# A Minibinder for an ECF-Subfamily Sigma-70 Factor, One Variant at a Time

The target is an RNA polymerase sigma-70 factor of the ECF subfamily, from Micromonosporaceae.

Target sequence: MPKPDLDHLATIAAAGDIGALNVLLVTVRPEVLRVCARLLPNREDAEEACQDTLLAVARGLPRFEGRSAFRTWMYRLAMNRARSAYRRSGPAGPTAGADGLADVADPRRVSVVATTRLDLIDALARLRPELAEAVALCDVLGLSYAEIAVLHHVPEGTVKSRIHQARRELRKLLTA

Starting design: SIKEEAKILAKQYSEGQFNMLLNVFLDPSDEKARKMFKKLEKTWKKDPEEAFELFLEFLEENQ

Every structure and every outcome described here was computed, not measured in a laboratory.

1. The first variant carried three substitutions in the starting design, which was the first running best: E5K and L9M in helix 1, and N23S in helix 2. Glu5 made a side-chain hydrogen bond to the backbone of the target's Ala114 and rested against that residue. Leu9 had no steady contact, while Asn23 hydrogen-bonded to Asp139 and packed on Asp139 and Arg167. The result was a large predicted loss, so the starting design stayed in place. Lys5 only grazed Ser111, whereas Ser23 kept its predecessor's contacts and Met9 found none. The lost hydrogen bond at position 5 may have contributed, but the three substitutions were not separated.

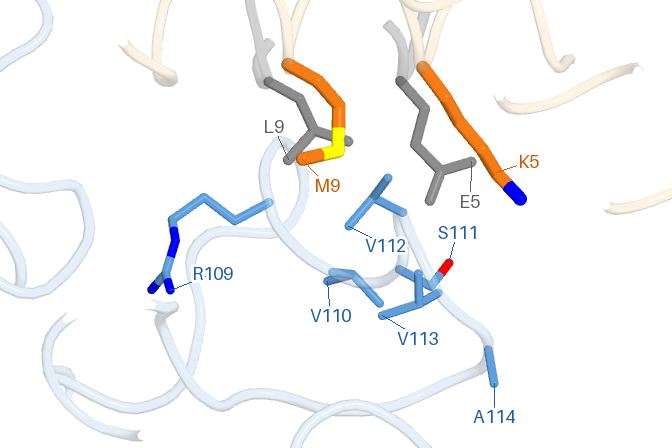
E5K and L9M in close-up, with the old side chains in gray, the new ones in orange and target residues including Val110, Ser111 and Ala114 in blue. Each close-up shows one of several predicted models, with close polar atoms joined by dashes; the discussion ignores those that don't recur across predictions.

2. The next variant combined E5V with M20Q. Glu5 had the Ala114 contacts just described. Met20, in helix 2, was buried among the target's Leu120, Leu124, Val135, Ala136, Asp139, Val140 and Leu170. Predicted affinity was much lower, and the starting design remained the running best. The model could not place this variant on the target with confidence, so there are no new contacts to read. Glutamine's polar amide probably suits so nonpolar a pocket poorly, though E5V may share the blame.

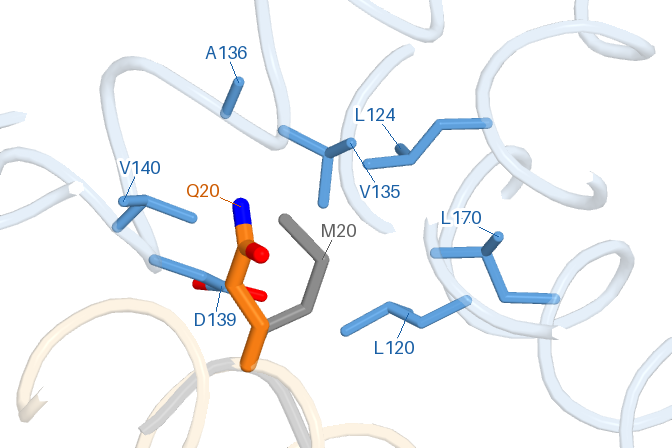
M20Q, laid onto the earlier design's pose, among the target's Leu120, Leu124, Val135, Val140 and Leu170.

3. Here L9I in helix 1 was paired with M20N in helix 2. Leu9 still had no steady partner on the target, and Met20 still filled the pocket lined by Leu120, Leu124, Val140 and Leu170. The substitutions were together expected to hurt badly, and they were not carried forward. Again no reliable placement emerged. Asparagine is both shorter and more polar than methionine, which likely left the pocket poorly filled; L9I altered a residue with little to lose.

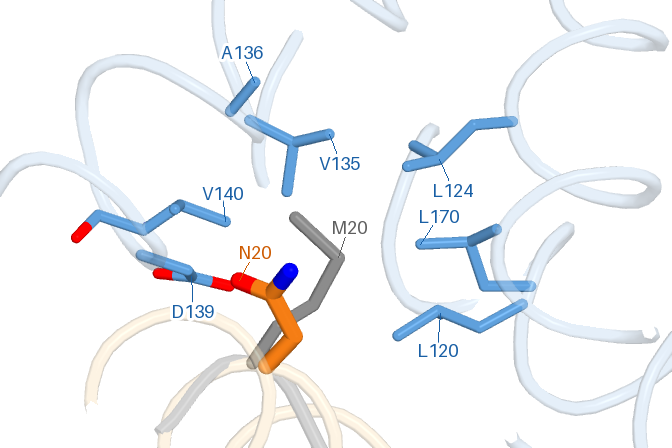
M20N, laid onto the earlier design's pose, with the target's Leu120, Leu124, Asp139, Val140 and Leu170.

4. Three substitutions came together in this variant: E5D and Q12E in helix 1, and V24F in helix 2. Glu5 held Ala114. Gln12 made a backbone hydrogen bond to the target's Tyr86 and packed on Pro91. Val24 lay against Arg167, Leu170 and Arg171, with a backbone hydrogen bond to Arg171. The predicted effect was strongly negative, and the running best did not change. The modelled complex was too uncertain to show what replaced those contacts. Phenylalanine is much larger than valine, so crowding at position 24 is one possible cause among the three.

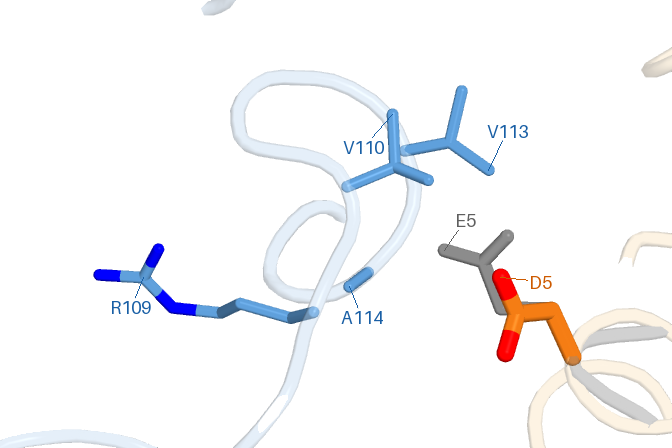
E5D, laid onto the earlier design's pose, near the target's Arg109, Val110, Val113 and Ala114.

5. This variant changed two helix 1 residues, E5R and Q12Y. Before the change, Glu5 bonded to the backbone of Ala114, and Gln12 reached Tyr86 through its backbone and Pro91 through packing. The pair brought a predicted gain and became the new running best. Arg5 packed on the target's Val110, and its side chain hydrogen-bonded to the backbone of Val112. Tyr12 kept Pro91 but not the bond to Tyr86. Nearby, Ile8 and Leu9 now met Val110, and Leu21 met Val112, while Leu56 let go of Val113. Arginine's long side chain, able to both pack and hydrogen-bond, plausibly helped, but Q12Y was not tested apart from it.

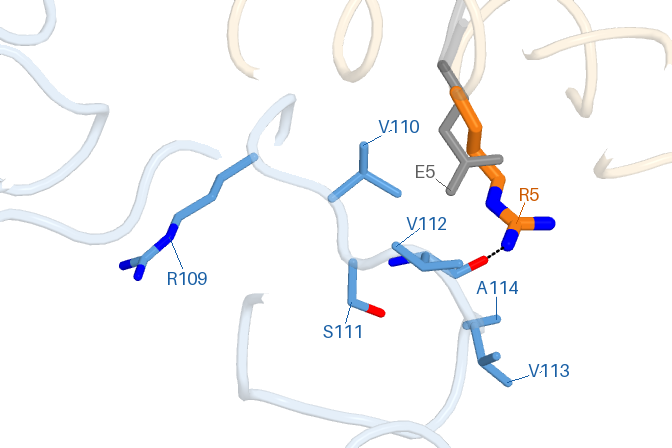
E5R beside the target's Val110, Ser111, Val112 and Ala114.

6. Three helix 2 substitutions followed: Q17I, M20N and L21W. In the running best, Gln17 packed on the target's Leu120 and Ile121, Met20 occupied its nonpolar pocket, and Leu21 touched Val112 and Leu120. A large predicted loss followed, and the previous design was kept. No trustworthy pose was found. Polar Asn20 is again a reasonable suspect, since it replaces a nonpolar side chain among leucines and valines, but the variant cannot separate it from its two neighbors.

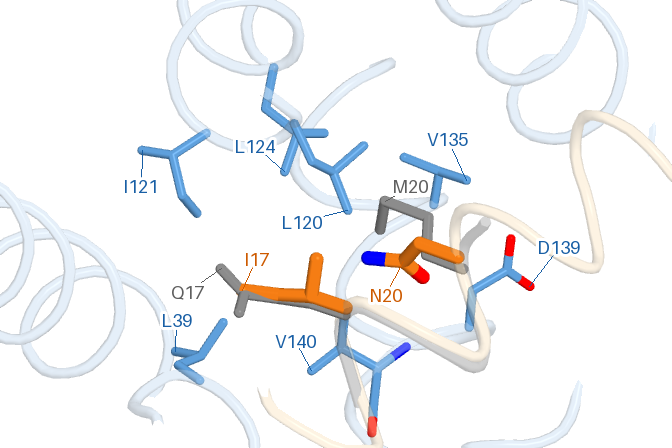
Q17I and M20N, laid onto the earlier design's pose, with the target's Leu120, Ile121, Leu124, Asp139 and Val140.

7. Two more helix 2 residues were altered here, through N23R and F25D. Asn23 hydrogen-bonded to the target's Asp139 and packed on it and Arg167. Phe25 spread over Val113, Arg171, Leu174 and Thr175, and its backbone hydrogen-bonded to Arg171. Predicted affinity fell sharply, and neither substitution was retained. The model gave no dependable position for the new residues. F25D trades a large aromatic ring for a small charged group, which probably sacrifices the packing on Leu174; the part played by N23R is unknown.

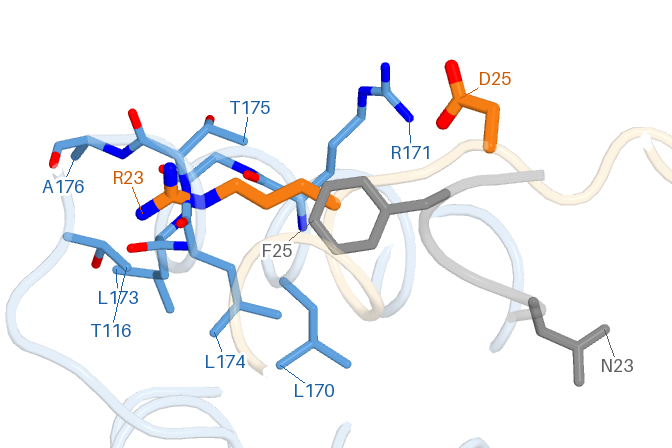
N23R and F25D, laid onto the earlier design's pose, around the target's Leu170, Arg171, Leu174 and Thr175.

8. Q17F and M20L in helix 2 were joined by L56Y in helix 4. Gln17 had covered Leu120 and Ile121, Met20 had sat in the pocket around Leu124 and Val140, and Leu56 had rested on Val112. The combination was expected to help, and it replaced the running best. Phe17 reached five target residues: Leu39, Tyr86, Leu120, Ile121 and Val140. Leu20 kept most of methionine's contacts, giving up Val135 and Ala136, and Tyr56 made only slight contact with Val113. Ser14 also gained a side-chain hydrogen bond to the backbone of Leu39, while Leu9 lost Val110 and Leu21 lost Leu120. The broad nonpolar surface of Phe17 is the likeliest contributor, though not an isolated one.

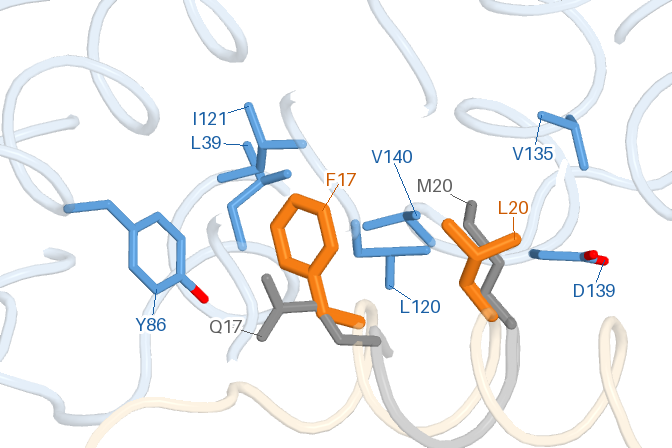
Q17F and M20L with the target's Leu39, Tyr86, Leu120, Ile121 and Val140.

9. The next substitutions were S14A in the loop after helix 1, and F17Q and N23I in helix 2. Ser14 made side-chain hydrogen bonds to the backbones of the target's Arg38 and Leu39 and packed on Leu39 and Leu40. Phe17 had the five contacts listed above, and Asn23 packed on Asp139 and Arg167. The computed outcome was much worse, leaving the running best as it was. Where the altered residues would sit could not be modelled reliably. Alanine cannot form serine's side-chain hydrogen bonds, which may be part of the explanation, but all three substitutions remain candidates.

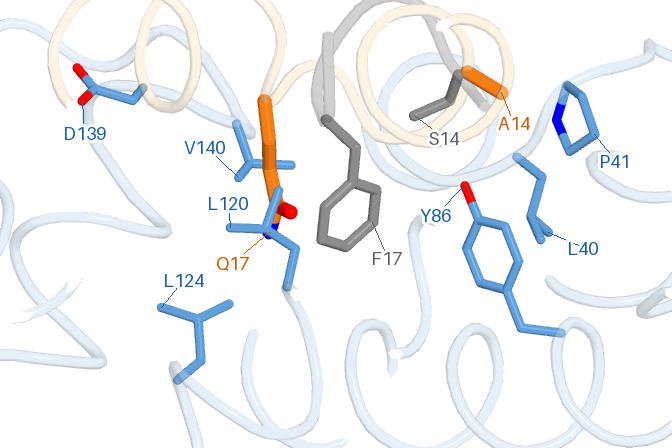
S14A and F17Q, laid onto the earlier design's pose, near the target's Leu40, Pro41, Tyr86, Leu120 and Val140.

10. This variant held S14A in the loop, L20N in helix 2 and L59F in helix 4. Ser14 was bonded to the backbones of Arg38 and Leu39; Leu20 packed on the target's Leu120, Leu124, Asp139, Val140 and Leu170; Leu59 had no lasting contact. Together they were expected to hurt severely, and the design before them stood. Once more the prediction settled on no clear arrangement. Asparagine's polarity is a poor match for the leucine-rich pocket at position 20, though losing the serine's hydrogen bonds could matter as well.

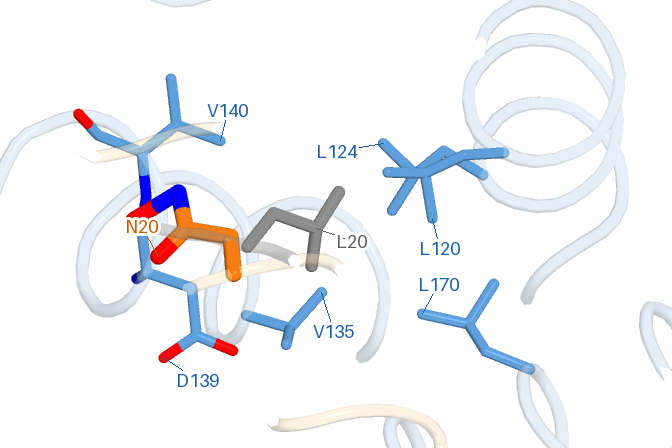
L20N among the target's Leu120, Leu124, Val140 and Leu170.

11. R5L and Y12Q in helix 1 came with E50K in helix 4. In this running best, Arg5 only skimmed Ser111, Tyr12 had light contact with Pro41, Tyr86 and Pro91, and Glu50 had no steady partner. Predicted affinity was about unchanged, so the running best was kept. Leu5 packed on the target's Leu101, Gln12 lightly met Pro41, Tyr86 and Arg117, and Lys50 remained without a partner. Phe25 lost its contact with Val113. Slight contacts were mostly exchanged for other slight ones, which fits the level result.

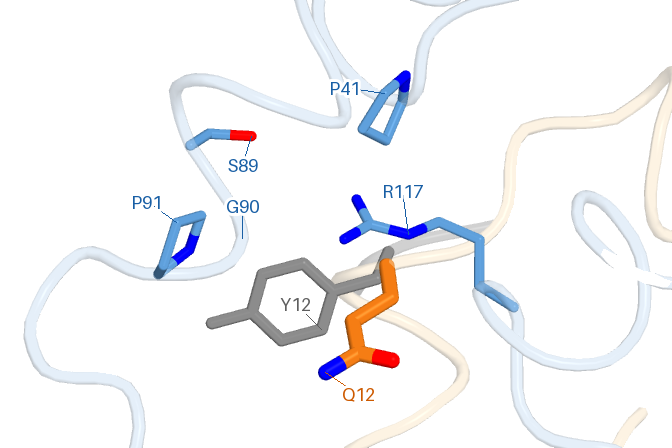
Y12Q near the target's Pro41, Pro91 and Arg117.

12. Y13R in the loop was tested together with N19F in helix 2. Tyr13 packed on the target's Leu120, and the side chain of Asn19 hydrogen-bonded to the backbone of Asp139. The predicted effect was heavily negative, and both residues reverted. The complex could not be modelled with any assurance. Phenylalanine has no side-chain group to replace asparagine's hydrogen bond, which may account for some of the loss; Y13R, which puts a charge beside a leucine, may account for the rest.

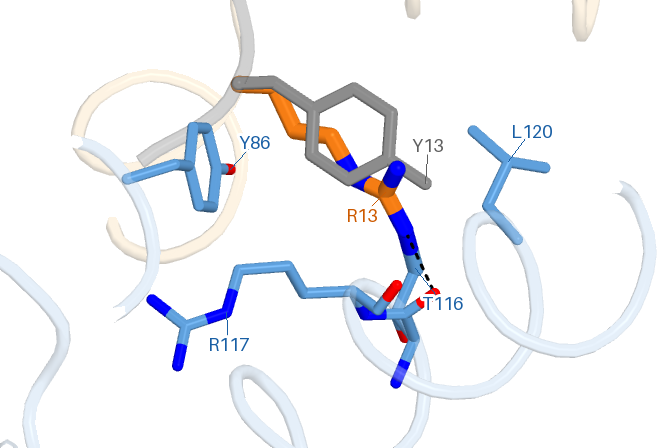
Y13R near the target's Tyr86, Arg117 and Leu120.

13. A33S in helix 3 and E60K in helix 4 made up this variant. Neither Ala33 nor Glu60 had a steady contact with the target. The prediction showed no meaningful change, and the running best was left alone. Ser33 and Lys60 were equally without partners. That is the simplest explanation: residues away from the interface have little direct influence on it, even when, as with E60K, the charge is reversed.

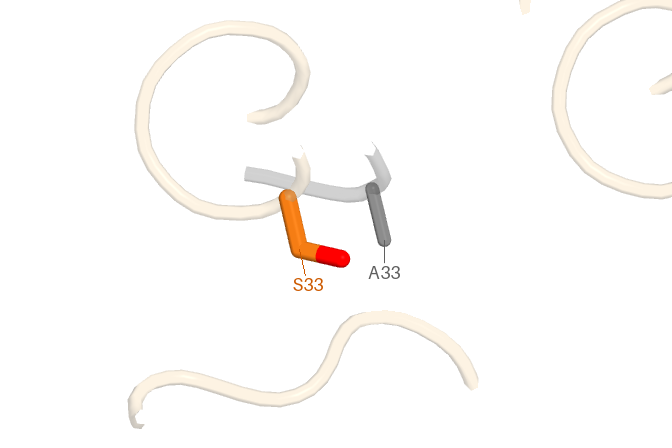
A33S, with no target residue close enough to be drawn.

14. L9A and K11E in helix 1 were accompanied by S29K in a loop. Leu9 and Ser29 had no steady contacts, and Lys11 brushed the target's Pro41. The set gave a predicted gain and became the running best. Ala9 only skimmed Val110, Glu11 stayed lightly against Pro41, and Lys29 touched nothing. Elsewhere, the side chain of Tyr13 gained a hydrogen bond to the backbone of Leu120, Phe17 gained Leu124 and Leu21 regained Leu120, while Phe25 lost Val113. The new residues' own contacts do not explain the improvement, and its source is unclear.

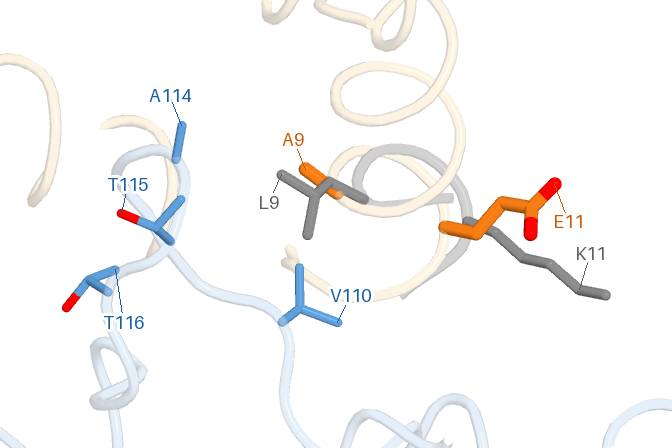
L9A and K11E near the target's Val110, Ala114, Thr115 and Thr116.

15. Y12Q, F17M and N19V were made together. Tyr12 now packed on the target's Tyr86, Val110 and Ile121, with a hydrogen bond to Asp119 and a backbone one to Tyr86. Phe17 covered Leu39, Tyr86, Leu120, Ile121, Leu124 and Val140, and Asn19 held the backbone of Asp139. There was a predicted loss, and the running best was retained. The binder shifted on the target. Gln12 moved to Pro91 and Arg117, Met17 lost Tyr86 and Leu124, Val19 merely packed on Asp139, and Tyr13 lost its bond to Leu120. Losing two aromatic side chains and a polar one probably weakened the interface, in shares that cannot be assigned.

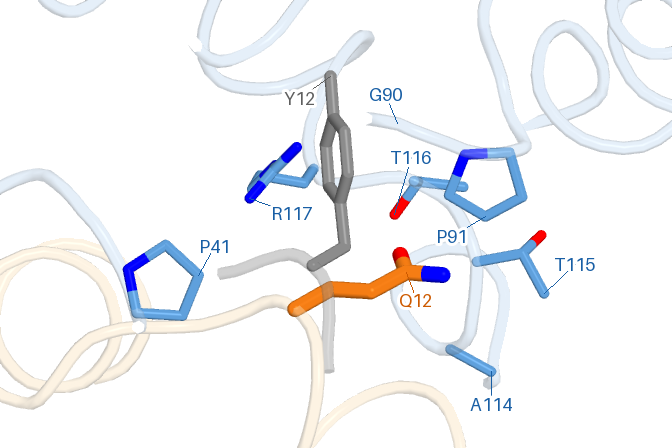
Y12Q with the target's Pro41, Pro91, Ala114 and Arg117.

16. R5W in helix 1, L20I in helix 2 and Y56L in helix 4 formed the next set. Arg5 packed on Ala114 and hydrogen-bonded through its side chain to the backbone of Val112. Leu20 filled its usual pocket, and Tyr56 lightly touched Ser111 and Val112. Predicted affinity was far lower, and nothing was carried forward. Trp5 packed on Val110 without the hydrogen bond, Ile20 lost Leu124 and Leu170, and Leu56 just met Val113. Phe17 also lost Val140. Isoleucine is as nonpolar as leucine but differently shaped, so a poorer fit may be involved, alongside the change at position 5.

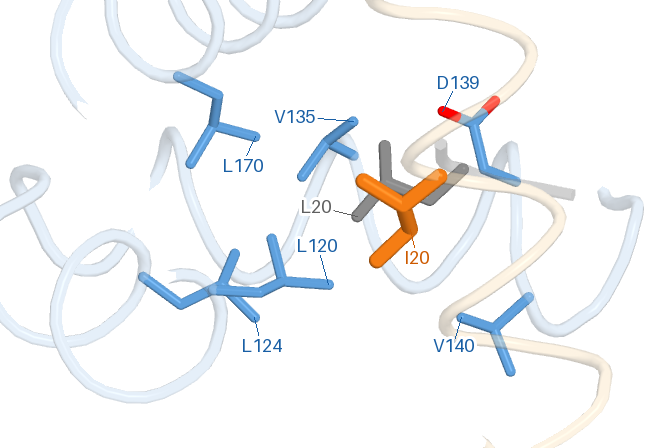
L20I with the target's Leu120, Leu124, Asp139, Val140 and Leu170.

17. This variant placed G16I at the start of helix 2 and F25Y farther along it. Gly16 shared a backbone-to-backbone hydrogen bond with the target's Arg38, and Phe25 packed on Val112, Arg171, Leu174 and Thr175. A large predicted loss resulted, and the running best held. The model reached no firm answer on how the variant would sit. Isoleucine is far bulkier than glycine and may not fit so close to the target's backbone. F25Y adds only a hydroxyl group, yet its contribution was not tested separately.

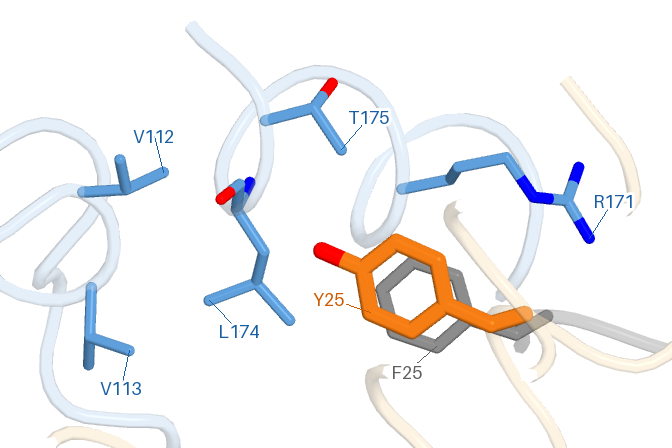
F25Y with the target's Val112, Val113, Arg171, Leu174 and Thr175.

18. The last variant joined R5M in helix 1 to L21W in helix 2. Arg5 had its hydrogen bond to the backbone of Val112 and its packing on Ala114, while Leu21 packed on Val112 and Leu120. The predicted outcome was roughly level, so the substitutions were not adopted. Met5 kept Ala114 but lost the hydrogen bond. Trp21 kept Leu120 and exchanged Val112 for Leu174, and Val24 lost Arg167. The larger nonpolar surface of tryptophan may have offset what was lost.

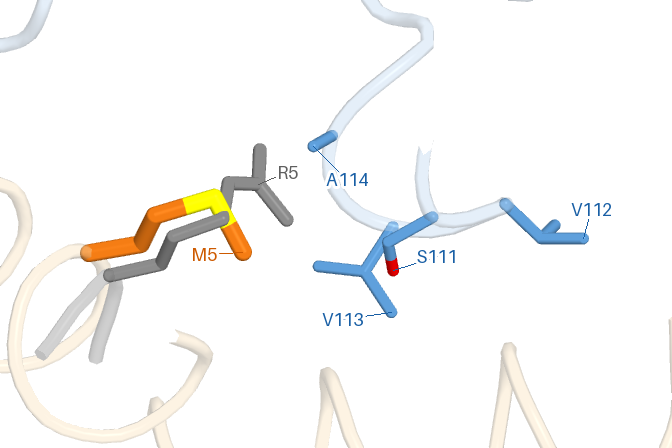
R5M near the target's Ser111, Val112, Val113 and Ala114.

The overall best is therefore the design that emerged from variant 14. It carries E5R, L9A, K11E, Q12Y, Q17F, M20L, S29K and L56Y, and its predicted affinity is far higher than that of the starting design.

Final design: SIKERAKIAAEYYSEGFFNLLLNVFLDPKDEKARKMFKKLEKTWKKDPEEAFELFYEFLEENQ

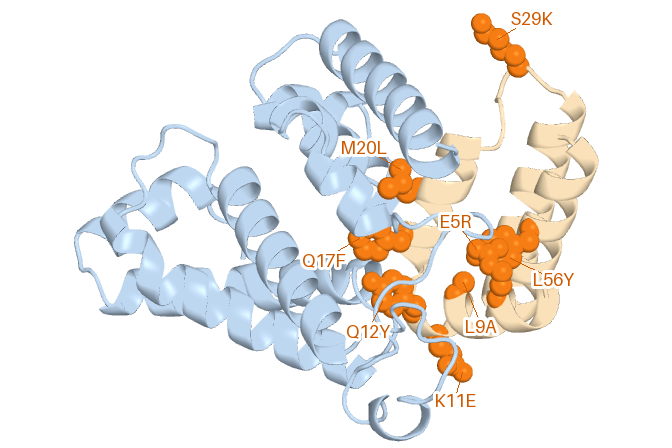
The whole final complex, with the target in pale blue, the binder in pale orange and the side chains that differ from the start as orange spheres.

**What this target wants from a binder**

The predictions favor a nonpolar helix 2 set against the target's Leu120, Ile121, Leu124, Val140 and Leu170. Position 20 is central. Methionine and leucine both served there, while every variant with asparagine or glutamine, and the one with isoleucine, fell far behind, always with other substitutions present. At position 17, phenylalanine gives the broadest contact. Glutamine was workable in earlier designs, but returning to it, or using methionine or isoleucine, appeared only in losing combinations.

Around this core, small and polar residues have their place. Ser14 and Asn19 hold the target's backbone through side-chain hydrogen bonds, and Gly16 does so through its own backbone. Variants that replaced them all lost, though never with one substitution alone. Asn23, Val24 and Phe25 are also best left as they are, on similarly shared evidence.

In helix 1, tyrosine at position 12 is favored, although glutamine there was neutral once and part of a loss once. Position 5 is harder to read. Arginine arrived with a gain and leucine and methionine came out level, while lysine, valine, aspartate and tryptophan sat in losing sets.

The main things to avoid are polar side chains in the pocket at position 20 and bulk at Gly16. Positions with little or no contact, such as 33, 50 and 60, appear tolerant, and changing them offers little predicted benefit.